Scientist: The target is the putative HNH nuclease YajD from Clostridium: MKYKGCPRCKRKMPLEVKGQCEDCKRNKYKYLKTLPSVKRDRVQKVYNNPQWARIRLEAIKRANGLCEVCKAQGRLKAGNEVHHIIKVANGNNHTHYDLDNLIYVCTKCHRIIEAMSLN

The starting nanobody, numbered sequentially, is: QVQLQESGGGLVQAGGSLRLSCAASGRADGLDIMAWFRQTPGKEREFVAAILPRSGRTLYADSVKGRLTISRGNAKNTVSLQMNVLKPDDTAVYYCAAADIGPDDYKIYWGQGTQVTVSS

In silico complex, binder last:
């Protein structure tokens, strides 16, 4: 139990490592490539849906444009990623567009959420 | 150095309830993310629920929504997992985890786990 999987590619890494493994940090589209083609198509369809564009903006508006984790610490830092807690590949229409399944975070906090495997 | 200690596990009949607690020691300020995971022998550890203690924002795995509730505990630096309508499939070791996020780095801490057994 001294190791964990990379949040994106599930490669084994020590519990102390921050965020994604080195390979995933260099390739921001690598997550889509690790999925079977059927799952990849479903995931792409969700992100292409106009409903996603609307709910993503609602998540950003709810957060006032700030990283939600940093804001909780009393820090003001701009977010830049809307993250699904229940991943699109593993979810359904109930979770894909559910504002309560979304968190707006900066890059650092996104890596931490992935490192903890909150999914 | 943060230490996490789980408590409240045990044996319960199906349909029953348990309340797990996780206390963090070794830090005055509290933690930035606290979470519960569970694991059965031979399977991967599974996310259950998380909370951002300072804001109260909660996050849940799909499999536990509506039955399990994470909340801030009564004591400072404590989180709880209220487990209702328990099923035999909820039998597992439940682990507390926490993230301490600094300006330049972060650390993730894990507790030792507490056994929950749900009998038919």
């Amino acid at each position: 139990m001294k190791y964990k999987g990379c949040p994106r590619c599930k490669r084994k890494m020590p519990l102390e490592v921050k965020g994604q493994c080195e390979d995933c940090k260099r390739n921001k589209y690598k997550y889509l490539k690790t999925l079977p083609s059927v799952k990849r198509d479903r995931v792409q369809k969700v992100y292409n849906n106009p409903q996603w564009a609307r709910i993503r903006l609602e998540a950003i508006k709810r957060a006032n444009g700030l990283c939600e984790v940093c804001k909780a610490q009393g820090r003001l830092k701009a977010g830049n990623e809307v993250h699904h807690i229940i991943k699109v590949a593993n979810g359904n229409n109930h979770t894909h567009y559910d504002l309560d399944n979304l968190i707006y975070v900066c890059t650092k906090c996104h890596r931490i959420i992935e490192a903890m495997s909150l999914n | 150095q943060v230490q996490l200690q789980e408590s409240g596990g045990g044996l319960v009949q199906a349909g029953g309830s348990l309340r797990l607690s996780c206390a963090a020691s070794g830090r005055a300020d509290g933690l930035d993310i606290m979470a519960w995971f569970r694991q059965t022998p031979g399977k991967e550890r599974e996310f259950v629920a998380a909370i951002l203690p300072r804001s109260g924002r909660t996050l849940y795995a799909d499999s536990v929504k509506g039955r399990l509730t994470i909340s801030r505990g009564n004591a400072k630096n404590t989180v709880s997992l209220q487990m209702n309508v328990l099923k035999p499939d909820d039998t597992a070791v439940y682990y507390c985890a926490a993230a301490d996020i600094g300006p330049d780095d972060y650390k993730i801490y894990w507790g030792q786990g507490t056994q929950v057994t749900v009998s038919s």

Colleague: All structures and binding effects here are computed, not measured.

Scientist: How would you characterise binding with Y106→F, in the binder's CDR3?

Colleague: It is predicted to be impaired. Y106 rests against the target's helical residues I112 and A115, and the mutant has no reliable docked position. Phenylalanine lacks only the hydroxyl, so that group may matter, though the contacts don't show how.

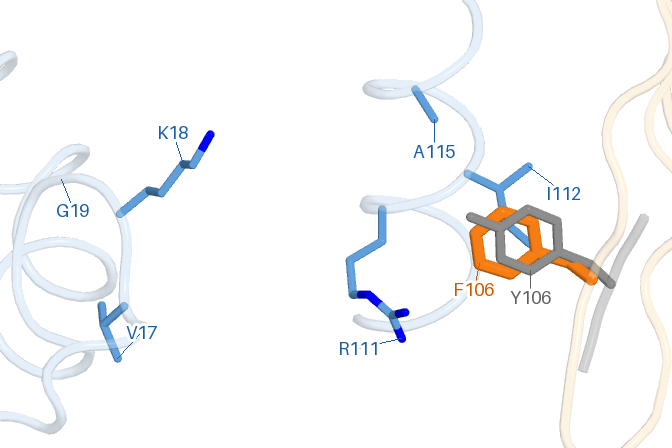
Y106→F near target I112 and A115, with the old side chain gray, the new one orange and target residues blue. In every panel, a dashed line is a polar contact in that particular model; the text counts only contacts that most of the models share.

Scientist: Does R57→K, in CDR2, reduce affinity?

Colleague: Yes, it is predicted to. R57 forms a salt bridge with target E68 and a hydrogen bond to the L102 backbone, despite the positive R62 nearby. With lysine, the binder cannot be placed confidently. The shorter side chain keeps the charge but probably cannot serve both partners as arginine's forked end does.

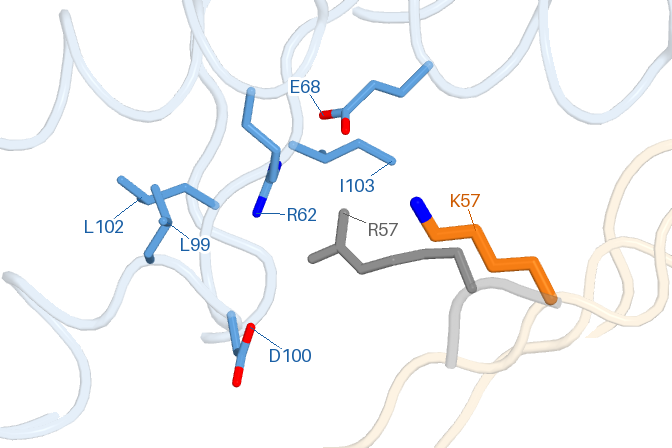
R57→K with target R62, E68 and L102.

Scientist: I need something at least as good as the best design so far. Does D104→E, in CDR3, clear that bar?

Colleague: Yes, it matches it in the predictions. Either acid only grazes target K108, so the extra length seems to offer nothing. D104 stays.

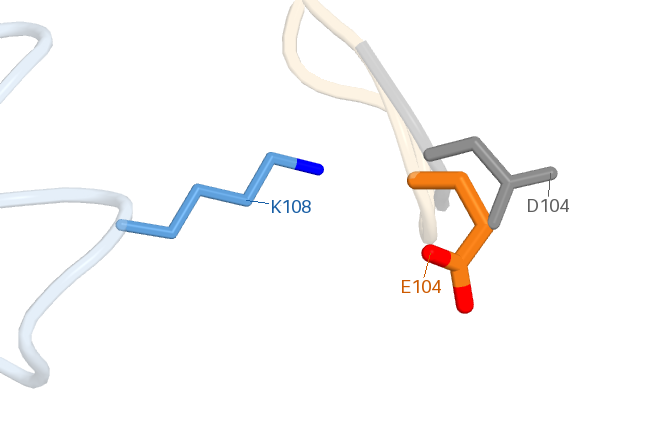
D104→E beside target K108.

Scientist: Does the A97→K mutant, at the base of CDR3, bind more tightly?

Colleague: Yes, it is predicted to. Alanine hardly reaches target M116, whereas lysine lies against it and hydrogen-bonds to its backbone. A long chain tipped with a donor appears to suit this spot, even though binder L52 loses contact with target V69. K97 is carried forward.

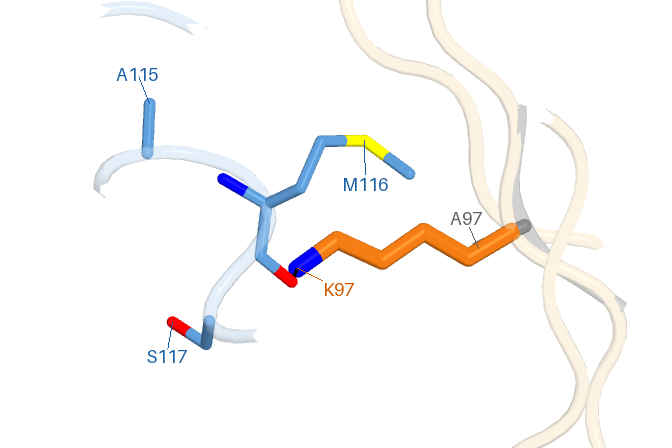
A97→K near target A115, M116 and S117, with the old binder laid onto the new pose.

Scientist: Does the binder do better with I33→Y, in CDR1?

Colleague: No, far worse in the predictions. I33 makes a hydrophobic contact with target M116, and tyrosine leaves no dependable pose. Its large, polar-tipped ring may not fit a space that suits isoleucine.

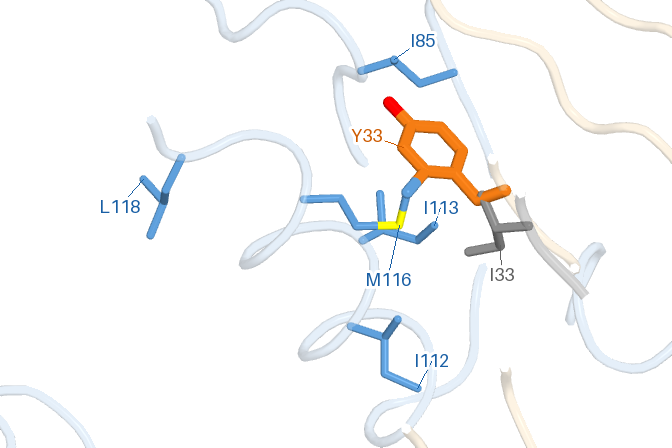
I33→Y among target I112, I113, M116 and L118.

Scientist: What is the binding outcome of D32→L, next door?

Colleague: Weaker binding is expected. D32 sits against target Q73 and hydrogen-bonds to it. Leucine cannot make that bond and meets M116 instead as the binder shifts. Hydrogen bonds from binder K97, I101 and G102 to target M116, Q73 and K108, respectively, also disappear, suggesting that D32 helps align the wider interface.

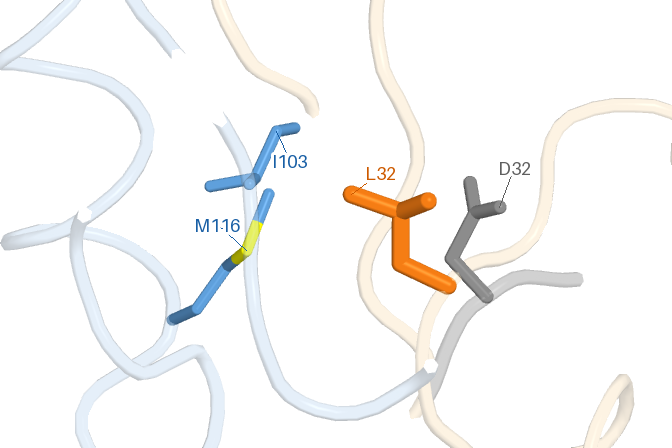
D32→L with target I103 and M116, the old binder laid onto the new pose.

Scientist: Does D32→N lower affinity?

Colleague: Yes, the predicted drop is large, and the docking becomes uncertain. Asparagine is about the same size as aspartate and can still form hydrogen bonds, so the charged carboxylate itself seems important opposite target Q73.

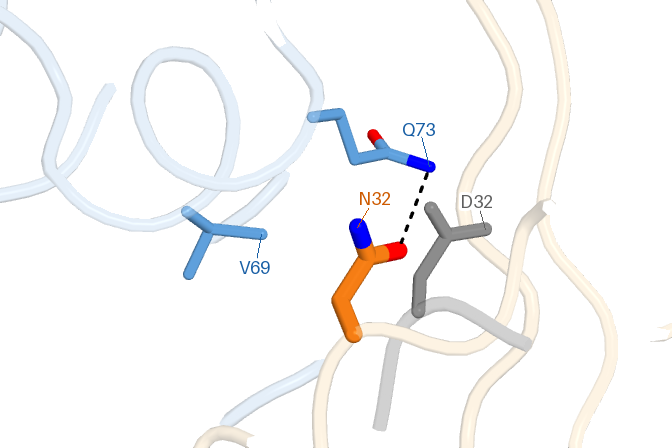
D32→N near target V69 and Q73.

Scientist: Does D105→Y, in CDR3, at least equal the best design so far?

Colleague: Yes, it is predicted to surpass it. Both residues merely brush target K108. The gains come elsewhere: binder F47 meets target I85, and binder L52 meets V69 and A72. The effect may be indirect, perhaps through the loop's shape. Y105 is kept.

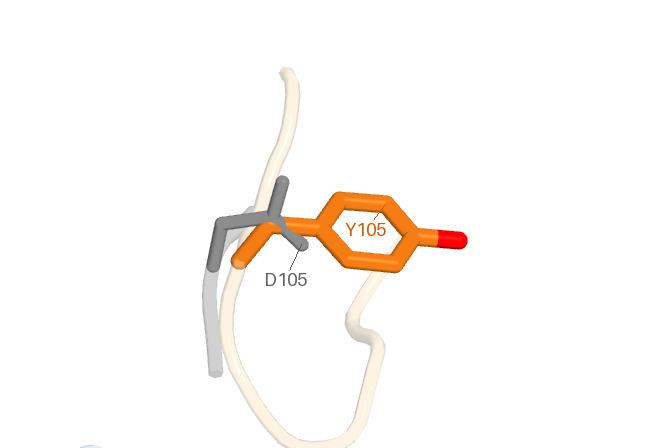
D105→Y, with no target residue close enough to be drawn.

Scientist: With Y105 in place, does I33→Y give tighter binding?

Colleague: No, predicted binding is much weaker. Once again, replacing the isoleucine that touches target M116 leaves no convincing pose, so the apparent misfit persists in this background.

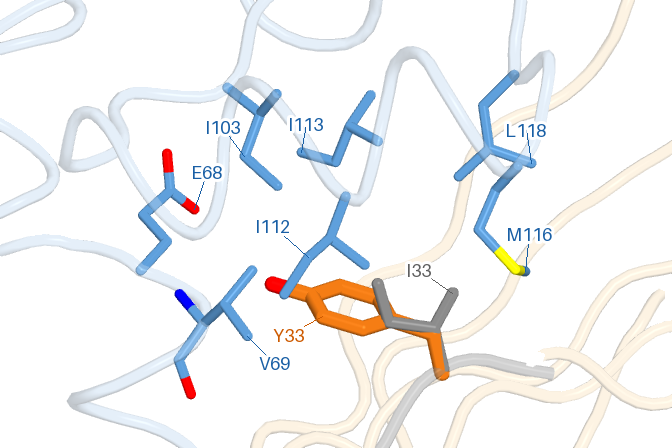
I33→Y near target I112, I113 and M116, with the mutant laid onto the earlier design's pose.

Scientist: Is binding better with Y106→E?

Colleague: No, it is modelled as worse. Glutamate still touches target I112 but gives up A115. Binder Y105 gains a backbone hydrogen bond to K108, while the F47 and L52 contacts that came with Y105 vanish. Since phenylalanine also falls short, this position probably benefits from both tyrosine's ring and its hydroxyl.

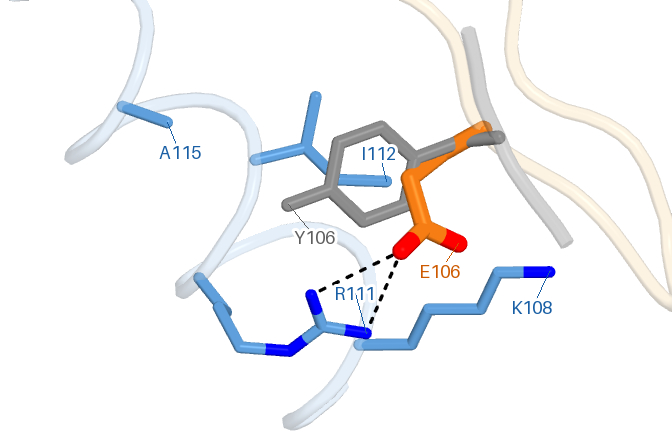
Y106→E with target K108, R111, I112 and A115.

Scientist: How would you describe the effect of D32→K?

Colleague: Binding is predicted to be severely impaired. The swap reverses the charge and lengthens the side chain facing target Q73, and no trustworthy pose emerges. Like leucine and asparagine, lysine lacks the acidic group this position seems to need.

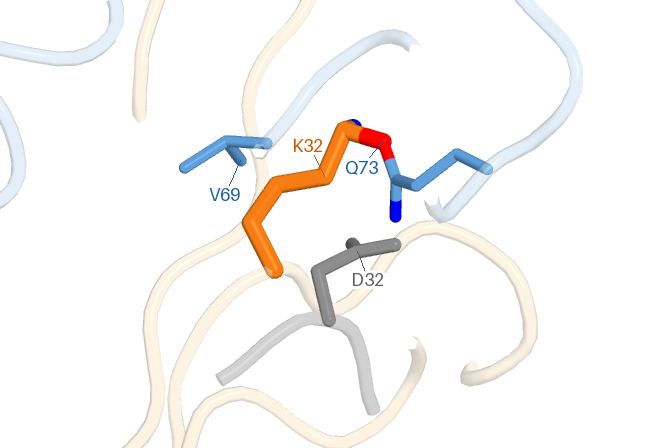
D32→K near target V69 and Q73.

Scientist: Does L59→F, in CDR2, cost affinity?

Colleague: No, it raises predicted affinity greatly. Leucine touches only I85, in a target loop, while phenylalanine also reaches I103, on a strand. A broad ring covering both hydrophobic residues plausibly outweighs the losses: binder A50 leaves target L118, L52 leaves A72, and R57 drops a hydrogen bond to the D100 backbone. F59 joins the best design so far.

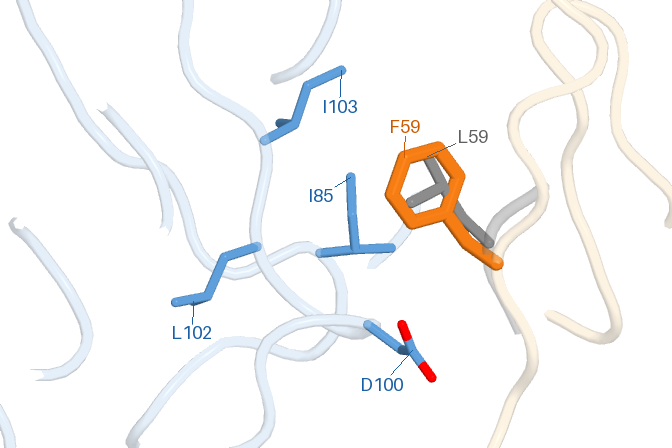
L59→F with target I85 and I103.

Scientist: Does the neighbouring swap T58→H hold up against that design?

Colleague: Yes, they are predicted to be about level. Threonine and histidine both only skim target D100, which may explain the indifference. T58 stays.

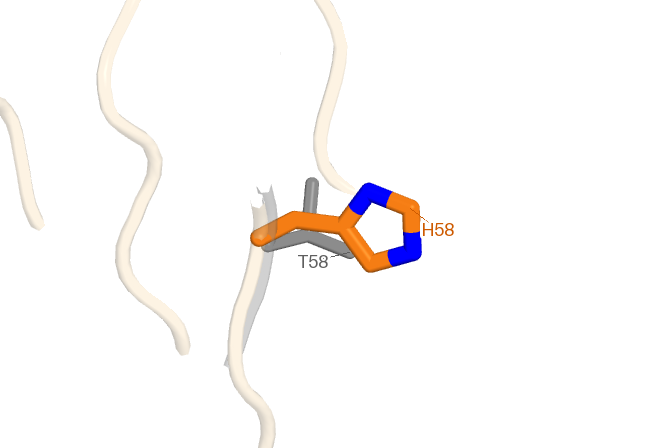
T58→H, with no target residue near enough to be shown.

Scientist: Does the I33→P mutant bind more tightly?

Colleague: No, it is expected to bind far more weakly, and its placement is unreliable. Proline shortens the side chain facing target M116 and constrains the CDR1 backbone. Together with tyrosine, this suggests that isoleucine's particular shape matters.

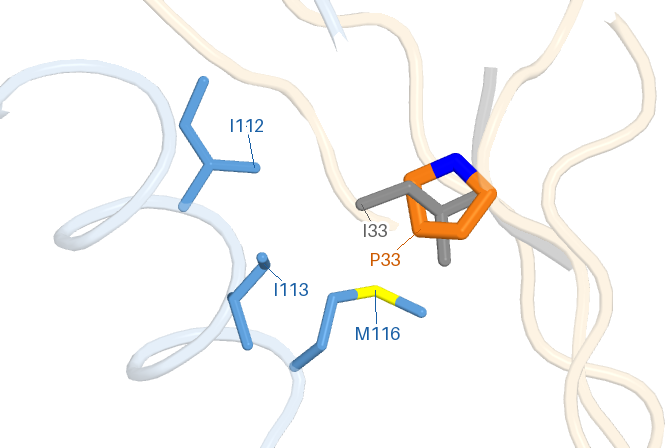
I33→P near target I112, I113 and M116, with the mutant laid onto the earlier design's pose.

Scientist: Does S55→D, in CDR2, improve binding?

Colleague: No, the prediction is worse. Both residues touch target A72, but binder L52 loses V69. A negative charge may be unwelcome beside a nonpolar alanine and near the target's acidic E68.

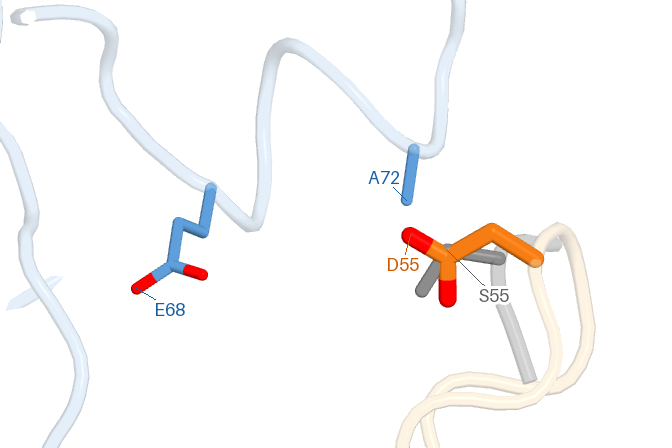
S55→D with target E68 and A72.

Scientist: What happens to binding with F59→M?

Colleague: It falls sharply in the predictions. Methionine keeps target I85 but misses I103. Binder A50 regains target L118, while binder D62 loses a hydrogen bond to N92. Neither leucine nor methionine spans both isoleucines, which supports a role for the ring.

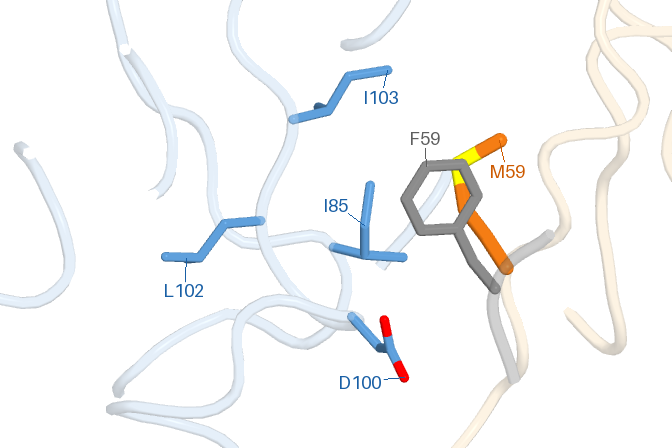
F59→M with target I85 and I103.

Scientist: Does Y105→G weaken binding?

Colleague: Yes, it is predicted to. Glycine, like tyrosine, scarcely meets target K108, but binder L52 again slips off V69. Tyrosine may support the loop better than glycine or aspartate, though its direct contacts don't explain the preference.

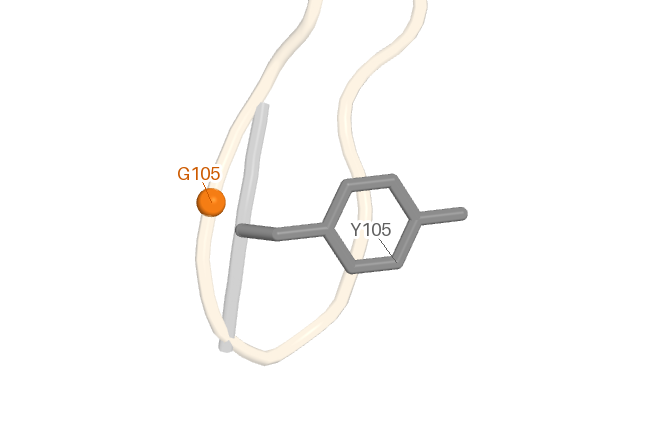
Y105→G, with no target residue within drawing range.

Scientist: Which design is best overall?

Colleague: The one combining A97→K, D105→Y and L59→F. It has a confidently modelled interface and is predicted to bind far better than the start. Its sequence is: QVQLQESGGGLVQAGGSLRLSCAASGRADGLDIMAWFRQTPGKEREFVAAILPRSGRTFYADSVKGRLTISRGNAKNTVSLQMNVLKPDDTAVYYCKAADIGPDYYKIYWGQGTQVTVSS

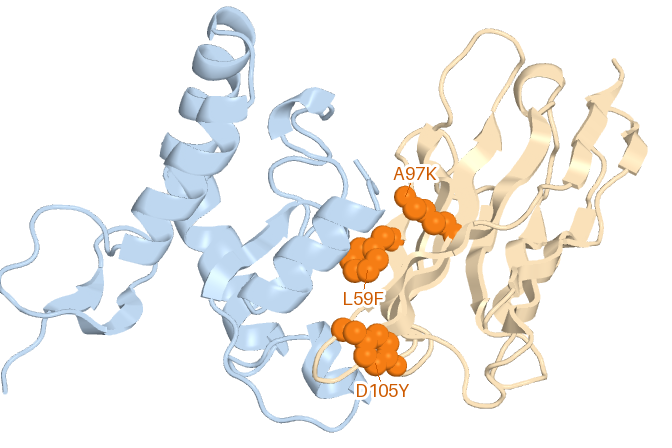
The final complex, with the target pale blue, the binder pale orange and side chains that differ from the start as orange spheres.

Scientist: So what does this target want from a binder?

Colleague: The predictions favor hydrophobic coverage held in place by specific polar contacts. For coverage, that means an aromatic ring at binder position 59 across target I85 and I103, isoleucine at 33 against M116, and tyrosine at 106 over I112 and A115. The polar anchors are binder D32 to target Q73, R57 to E68 and the L102 backbone, and K97 to the M116 backbone. Tyrosine is favored at 105, apparently indirectly.

The binder's framework also contributes, with F37 and F47 against target L118 and K65 paired with D98, though no swap tests these. Positions 58 and 104 each tolerate the one alternative tried. The predictions argue against losing the acid at 32, adding one at 55, putting tyrosine or proline at 33, or using a nonaromatic side chain at 59. Even the conservative swaps R57→K and Y106→F are disfavored.